# Mutating a minibinder against a glucose-subfamily PTS IIA component

The target is the IIA component of a glucose-subfamily PTS system from Mycobacteriales.

Target sequence: MFGHKKTQLIAPVSGQIIPLSEVPDPTFAQGTVGYGFGVKTSGESVVSPVEGEIIMMFRTAHAFTVRTDSGVEVLVHVGIDTGKLDGEGFEAIAVRGDKVEAGAPVVRLNNLADLEAKVPSMITVVVVTNAKKVEPGELHLDASFGDPVLELK

Starting binder: QIESEMKELIEQAIKLVKKFEKNPKLSDPDLKEARKLYDQLIKLINQTPEPSKNAERALIFVIVLRNIINQ

The two are predicted to dock like this:
């Protein structure tokens, strides 16, 4: 087993970090999908929050899942109700099967202001979907893009 | 129709996930239900050619159910 490394999730997009409970989607906010955090998206480059493999890229490119070598799975869901846009304004930079470092580009947004006009929120959601595999550690609400936000134990 | 059936299955999945959160050792009947819900959601997703809120939520719960099934 890992004995020397702690997994940490970095902020995958520019913006203010918020507690998951403040995400404007009850399924995410109530923890039904897993534990994590939100980001009030202010940038257009979305990166992997963790080193691993892209195991799912939604066809619409608004969400993806990364699995670490230790088997932790992290869903990054850009915006709320953004799947209904059918890929408009989203470009996948990485595809299923790609190995990515933390901070590697995965999705590019094309005109955040236009996207904000079309959906209830562009808050990005980051959740550990197999939450029973690891426990959440310290959450850093003051983190910036690319900084550690959530430790996993 | 497909959308209402998908919504109903998603609600059933939510109930099962909440049960798992309280007790990670699901009973054999609950595990069978998880597998059934997983298969049913996949089938409905494949029948839905256009994006919808329920189709997206179904994909998310397929991920969660798979993790429960494979624990």
């Amino acid at each position: 087993m890992f004995g020397h490394k702690k997994t940490q999730l970095i902020a995958p997009v520019s913006g203010q970090i918020i507690p998951l409970s403040e995400v404007p989607d009850p399924t995410f906010a109530q923890g039904t999908v897993g534990y994590g955090f939100g980001v009030k998206t202010s940038g257009e480059s979305v990166v992997s929050p963790v080193e691993g493999e892209i195991i799912m890229m939604f066809r619409t490119a608004h969400a993806f899942t990364v699995r670490t070598d230790s088997g932790v799975e992290v869903l990054v869901h850009v915006g709320i109700d953004t799947g209904k846009l059918d890929g408009e304004g989203f470009e996948a930079i990485a595809v299923r099967g790609d190995k990515v470092e933390a901070g590697a580009p995965v999705v590019r947004l094309n005109n955040l202001a236009d996207l904000e006009a079309k959906v209830p929120s562009m808050i990005t959601v980051v959740v550990v979907t197999n939450a029973k595999k690891v426990e959440p550690g310290e959450l850093h609400l003051d983190a910036s893009f690319g900084d550690p936000v959530l430790e996993l134990k | 129709q497909i959308e209402s059936e998908m919504k109903e299955l998603i609600e059933q999945a939510i109930k099962l996930v909440k049960k798992f959160e309280k007790n990670p050792k699901l009973s054999d009947p609950d595990l069978k239900e998880a597998r059934k819900l997983y298969d049913q959601l996949i089938k409905l997703i494949n029948q839905t050619p256009e994006p919808s809120k329920n189709a997206e939520r179904a994909l998310i719960f397929v991920i969660v159910l798979r993790n429960i099934i494979n624990q």

All structures here come from models, and every effect on binding is predicted by evaluating those modelled interfaces, without measurement.

## E21V + E56D + F61R

We begin with the starting binder as our baseline. Its E21, in helix 1, makes a backbone hydrogen bond to target K132. In helix 3, E56 hydrogen-bonds to target H62, H77 and the G83 backbone, while F61 rests against target T27 and T32.

The three mutations bring a large predicted loss. No reliable binding pose emerges, and we cannot single out a cause.

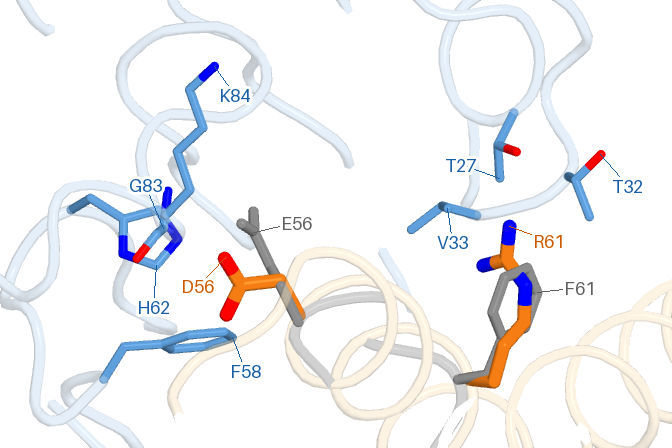
E56D and F61R are overlaid on the baseline pose near target T27, T32 and H62, with old side chains gray, new ones orange and target residues blue. Only one of the repeated predictions is pictured each time, with dashes for its possible hydrogen bonds; the text counts only contacts that most of the models share.

## F61Y

Now we add just a hydroxyl to F61, the ring lying against target T27 and T32.

The predicted loss is large, and the binder has no dependable placement. This spot may lack room for the hydroxyl, or a partner to compensate for burying it.

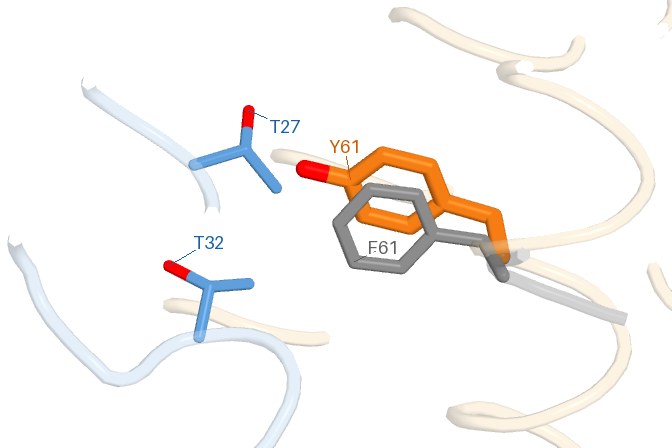
F61Y is shown with target T27 and T32.

## P24Q + P51K + E56L

Two loop prolines change: P24 touches target K132, and P51 touches target D86. We also replace E56, the partner of the target's two histidines.

Again we see a large predicted loss, with no trustworthy pose. Leucine's side chain cannot hydrogen-bond, which could matter, but removing prolines may also loosen the loops.

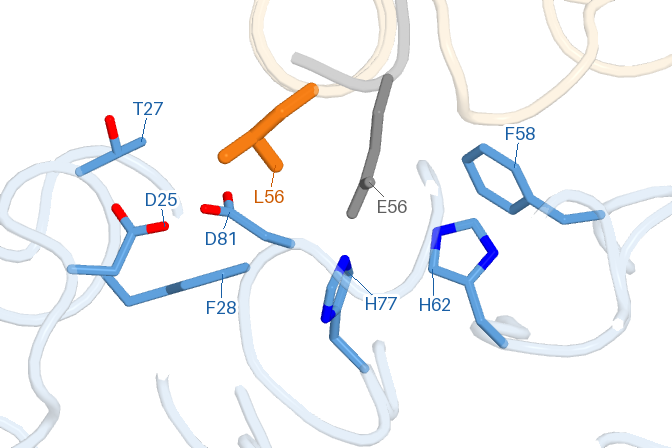
E56L appears among target F58, H62 and H77.

## E56H

Here E56 changes alone, giving up the carboxylate that reaches target H62, H77 and G83.

That suffices for a large predicted loss. The pose is uncertain, and a plausible reading is that a bulky ring fits poorly beside two histidines.

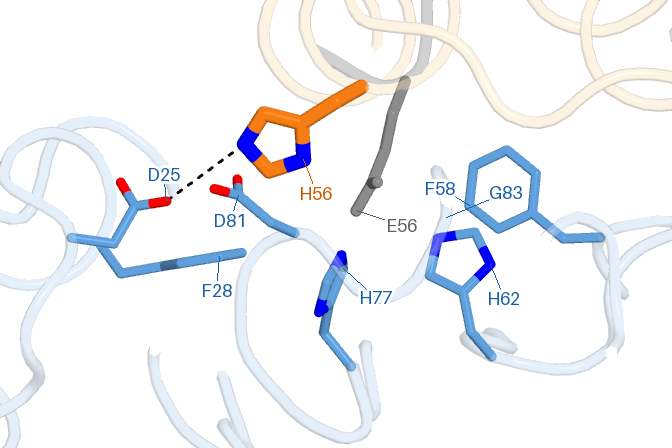
E56H is drawn beside target H62, H77 and G83.

## I14L + I63S

I14, in helix 1, leans on target T32. I63, in helix 3, fits against target M56, F58 and T129.

This pair produces a large predicted loss and no convincing complex. Serine would leave a largely hydrophobic patch poorly covered, although the leucine could also contribute.

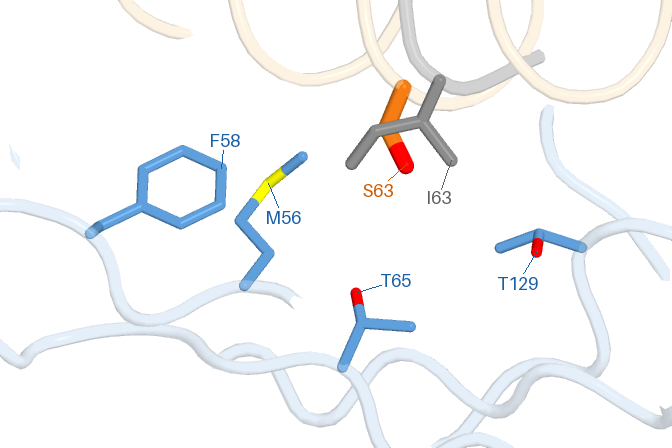
I63S faces target M56, F58 and T129.

## E21K

We reverse the charge of E21, whose link to target K132 runs through the backbone.

Predicted binding is essentially unchanged, so the baseline stays. K21 hydrogen-bonds to the backbone of target G31 and touches T32, apparently trading one contact for others of similar worth.

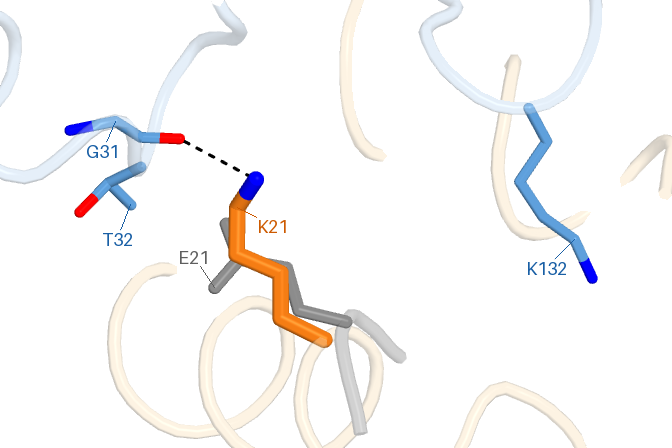
E21K is shown near target G31, T32 and K132.

## F20D

Next door in helix 1, F20 lies against target K132.

Aspartate brings neither a predicted gain nor a loss, and we keep the baseline. D20 forms a salt bridge and a backbone hydrogen bond with K132, and binder N23 and P24 add backbone bonds to it. These polar links may merely offset the packing lost from F20 and P24.

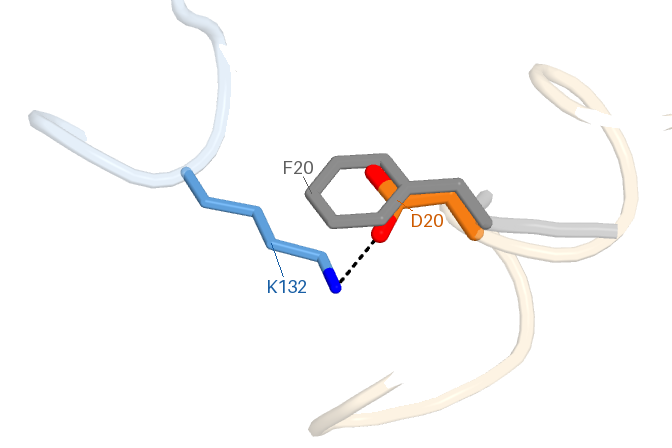
F20D sits beside target K132.

## E56T + R57N + R66T

Three charges leave helix 3. E56 engages the target histidines, R57 hydrogen-bonds to target T27, and R66 forms a salt bridge with target E73.

The prediction holds about level, and the baseline stands. T56 keeps a hydrogen bond to H62, while N57 and T66 make no lasting contact. Binder I60 picks up target F28, and I63 loses target M56. So in this combination both arginines are dispensable, and a small hydroxyl can serve at 56.

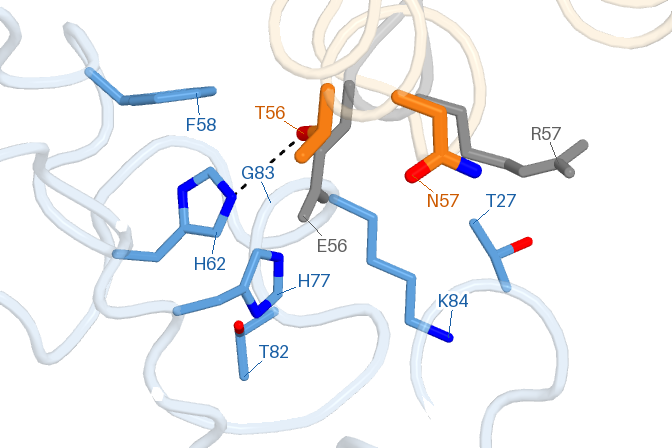
E56T and R57N are shown with target T27, H62 and H77.

## P51M

We return to P51, the loop residue before helix 3 that touches target D86.

Methionine gives a predicted gain and enters the baseline. It settles against target R59, T60 and G83, suggesting that its long, flexible side chain covers surface that proline cannot reach.

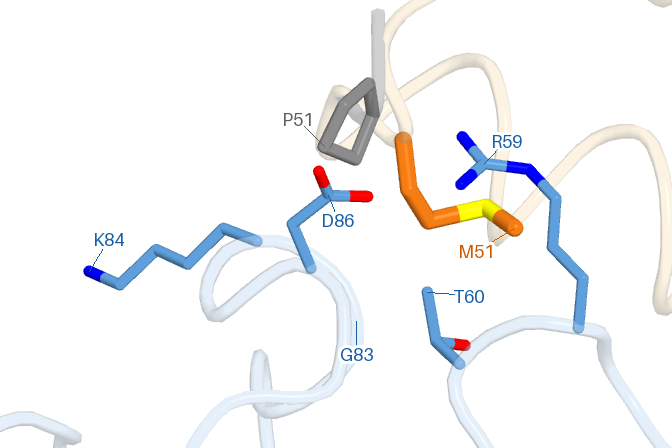
P51M is drawn with target R59, T60, G83 and D86.

## E56R

On this baseline, we put a positive charge in place of E56, which bonds to target H62, H77 and G83.

A large predicted loss follows, with no reliable pose. Arginine is probably too long, and it cannot accept hydrogen bonds as glutamate and threonine can.

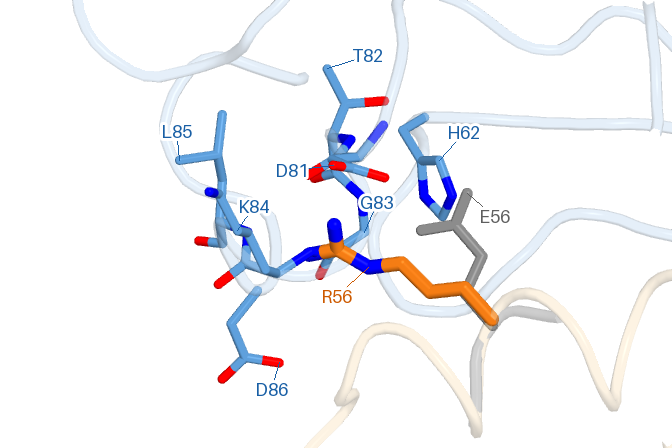
E56R is overlaid on the baseline pose near target H62, D81 and G83.

## V17Q + E21D + M51T

V17, in helix 1, touches target T32, and E21 now only grazes target G31, T32 and K132. M51 covers target R59, T60 and G83.

Together the mutations cause a large predicted loss. Q17 still meets T32, D21 has no stable partner, and T51 falls back to D86. Binder E50 gains a salt bridge to target R59, while N67 loses its bond to target E73. Giving up methionine's reach is a likely contributor, though it is not isolated.

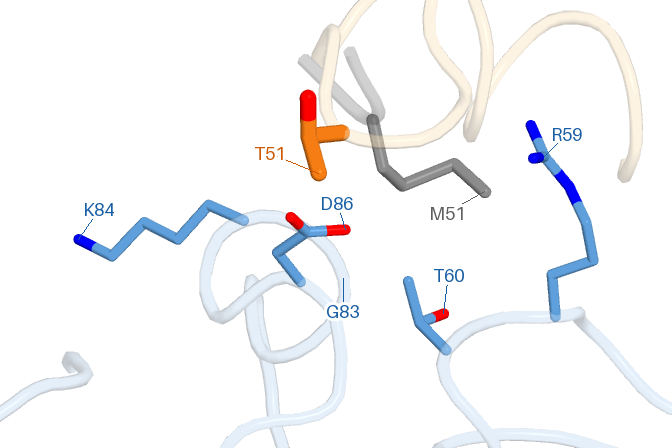
M51T appears with target R59, T60, G83 and D86.

## R57E

We reverse the charge of R57, the hydrogen-bond partner of target T27.

The result is a large predicted loss. E57 finds no steady partner and the binder shifts, taking I14 and V17 off target T32 despite new contacts elsewhere. Since asparagine was tolerated in combination, the trouble is probably the negative charge, perhaps repelled by target acids such as D25 and D81.

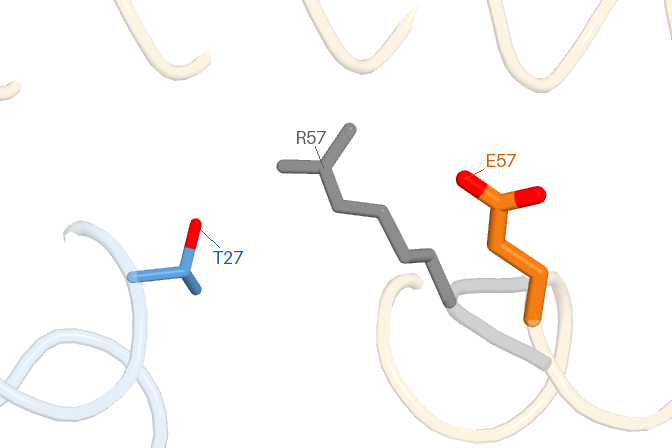
R57E is shown opposite target T27.

## E50Q + F61K

Loop residue E50 brushes target R59, and F61 rests on target T27 and T32.

We get a large predicted loss, with no credible placement. E50Q may contribute, but the result fits the earlier hint that position 61 dislikes polar groups.

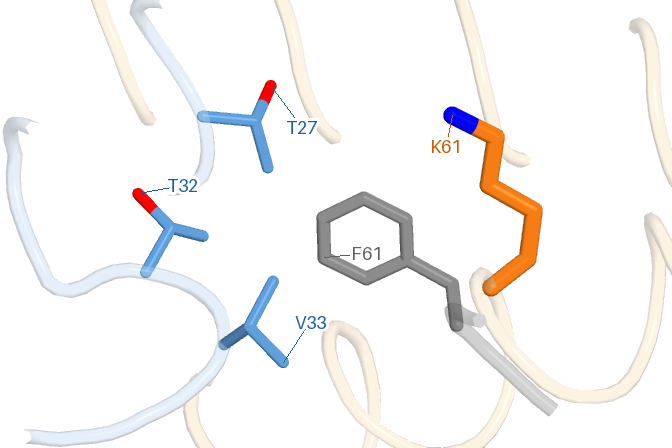
F61K is drawn against target T27, T32 and V33.

## F20V

This time we shrink F20, the ring against target K132, while keeping it hydrophobic.

There is no appreciable predicted change, so the baseline remains. V20 makes a backbone hydrogen bond to K132. As with aspartate, the ring seems optional.

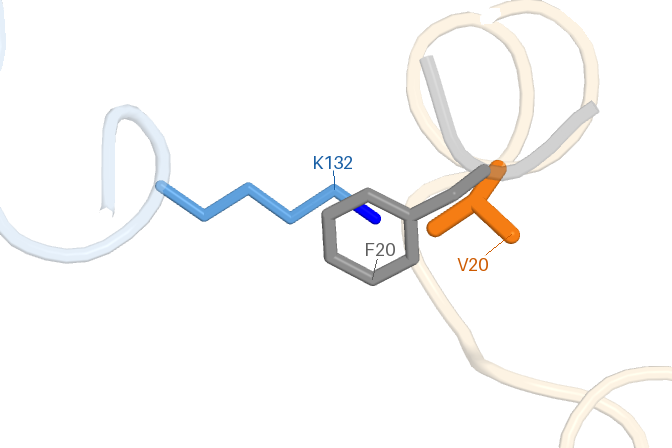
F20V is shown next to target K132.

## E21T + M51L

E21 makes only glancing contact around target T32, whereas M51 spans target R59, T60 and G83.

The variant suffers a large predicted loss. T21 holds no contact, and L51 retains only T60. Branched leucine may be unable to follow methionine's path, though we cannot separate the two mutations.

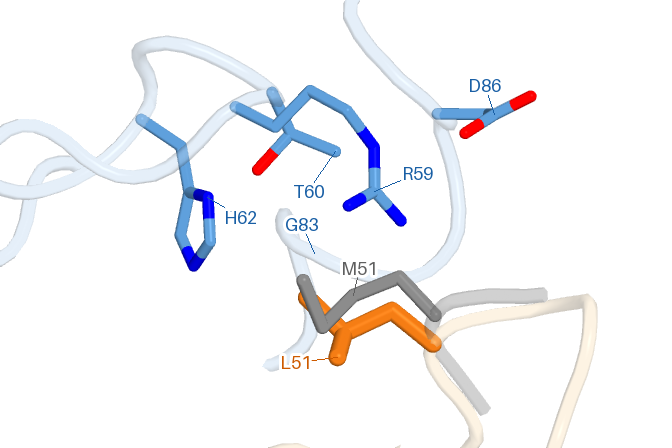
M51L appears near target R59, T60 and G83.

## K18Q + D30Q + L59I

K18, in helix 1, skims target T32. D30, in helix 2, has no regular target contact, and L59, in helix 3, lies against target F58.

This set earns a predicted gain and becomes the baseline. Neither glutamine makes a steady contact, and I59 stays on F58, now joined by M51. Binder K53 gains a salt bridge to target D25 but stops packing against D81, and N67 loses its bond to target T129. These mixed changes do not clearly explain the gain.

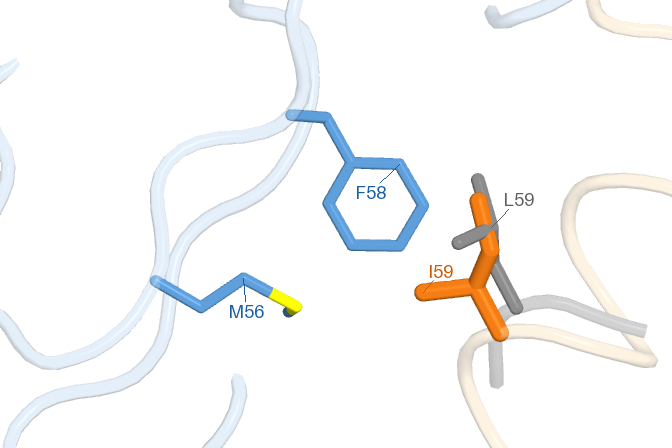
L59I is shown with target M56 and F58.

## E21K + I60Y

E21 sits lightly beside target G31, T32 and K132. I60, in helix 3, nestles among the target's hydrophobic F28, V33 and L75.

Here the predicted loss is large. Yet K21 bonds to the G31 backbone, and Y60 keeps isoleucine's partners while adding target T27 and a hydrogen bond to H77. Contacts alone do not explain this. E21K was neutral on the starting binder, so we suspect that tyrosine crowds the site.

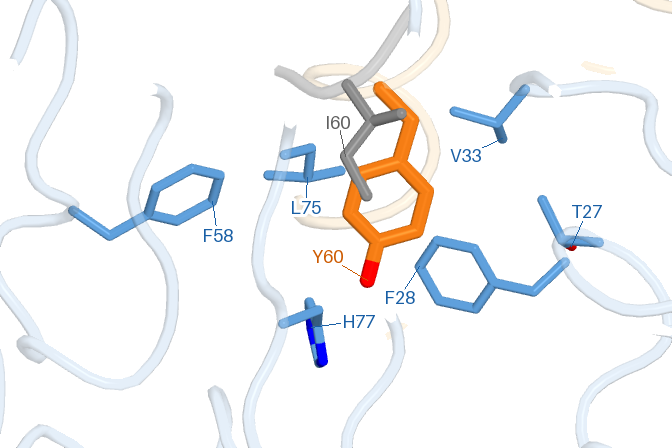
I60Y is drawn among target F28, V33, L75 and H77.

## P24E + E56R + R66I

P24 just reaches target K132, E56 bonds to target H62 and H77, and R66 pairs with target E73.

The combination leads to a large predicted loss and no settled pose. E56R did the same alone on an earlier baseline, so it could account for the result.

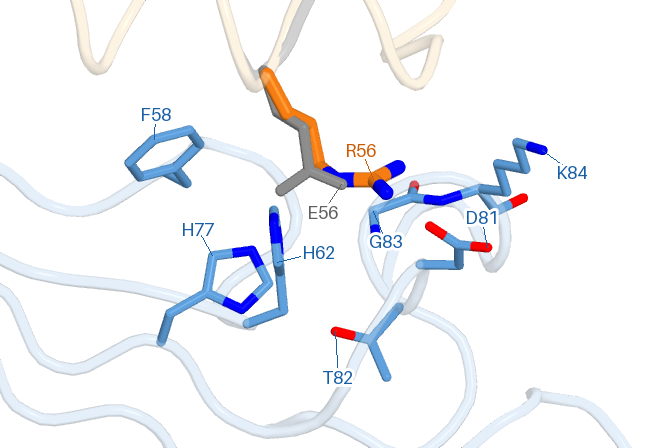
E56R is overlaid on the baseline pose near target H62, H77 and D81.

## E21Q + N67H

E21 remains at the fringe of target G31, T32 and K132. N67, late in helix 3, hydrogen-bonds to target E73 and touches N130.

We see a predicted gain, and both mutations join the baseline. Q21 hydrogen-bonds to the backbones of G31 and T32. H67 bonds to E73 and T129 and lies against both, as well as N130. The amide's donor group and the ring's broader surface may each help, but their shares are unknown.

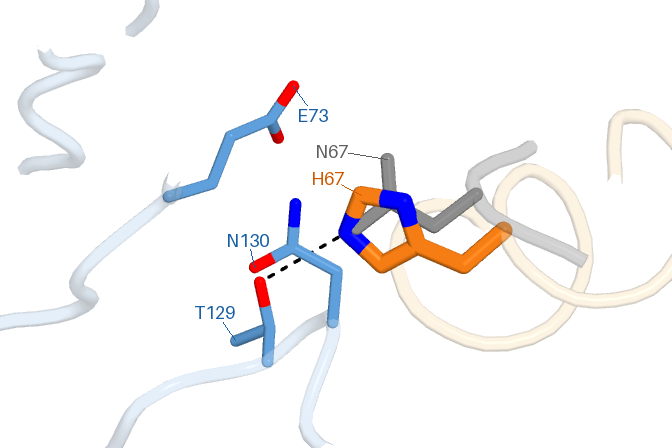
N67H is shown with target E73, T129 and N130.

## The resulting binder

This last baseline is the best overall, carrying K18Q + E21Q + D30Q + P51M + L59I + N67H. It shows a large predicted gain over the start, with a confidently modelled interface.

Final binder: QIESEMKELIEQAIKLVQKFQKNPKLSDPQLKEARKLYDQLIKLINQTPEMSKNAERAIIFVIVLRHIINQ

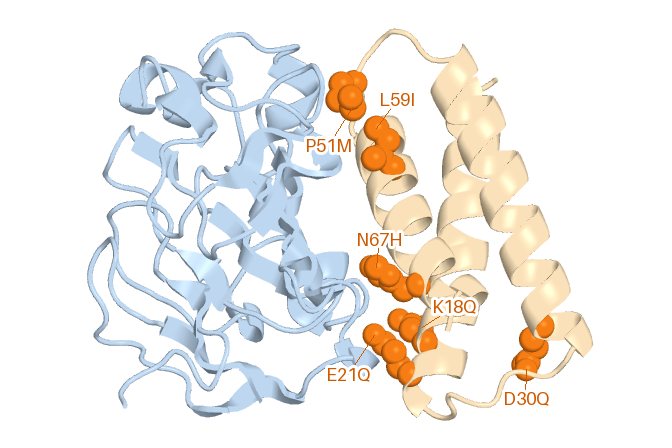
The final complex shows the target in pale blue and the binder in pale orange, with mutated side chains as orange spheres.

## What this target wants

The predictions favor a hydrophobic face on binder helix 3. Isoleucines 59 and 63 cover target M56, I59 also meets F58, I60 and V64 contact V33, and F61 lies on T27 and T32. Binder position 56 suits a hydrogen-bond acceptor facing target H62 and H77: glutamate, or threonine in one combination.

Around that core, the models prefer methionine at binder position 51, reaching target R59, T60 and G83. They favor glutamine at 21, facing the target backbone, together with histidine at 67, facing E73 and T129. Position 20 tolerates quite different side chains.

The predictions argue against histidine or arginine at 56, glutamate at 57 and tyrosine at 61. With less certainty, because other mutations came along, they also disfavor aspartate or leucine at 56, positive charge at 61, tyrosine at 60, serine at 63, and leucine or threonine at 51.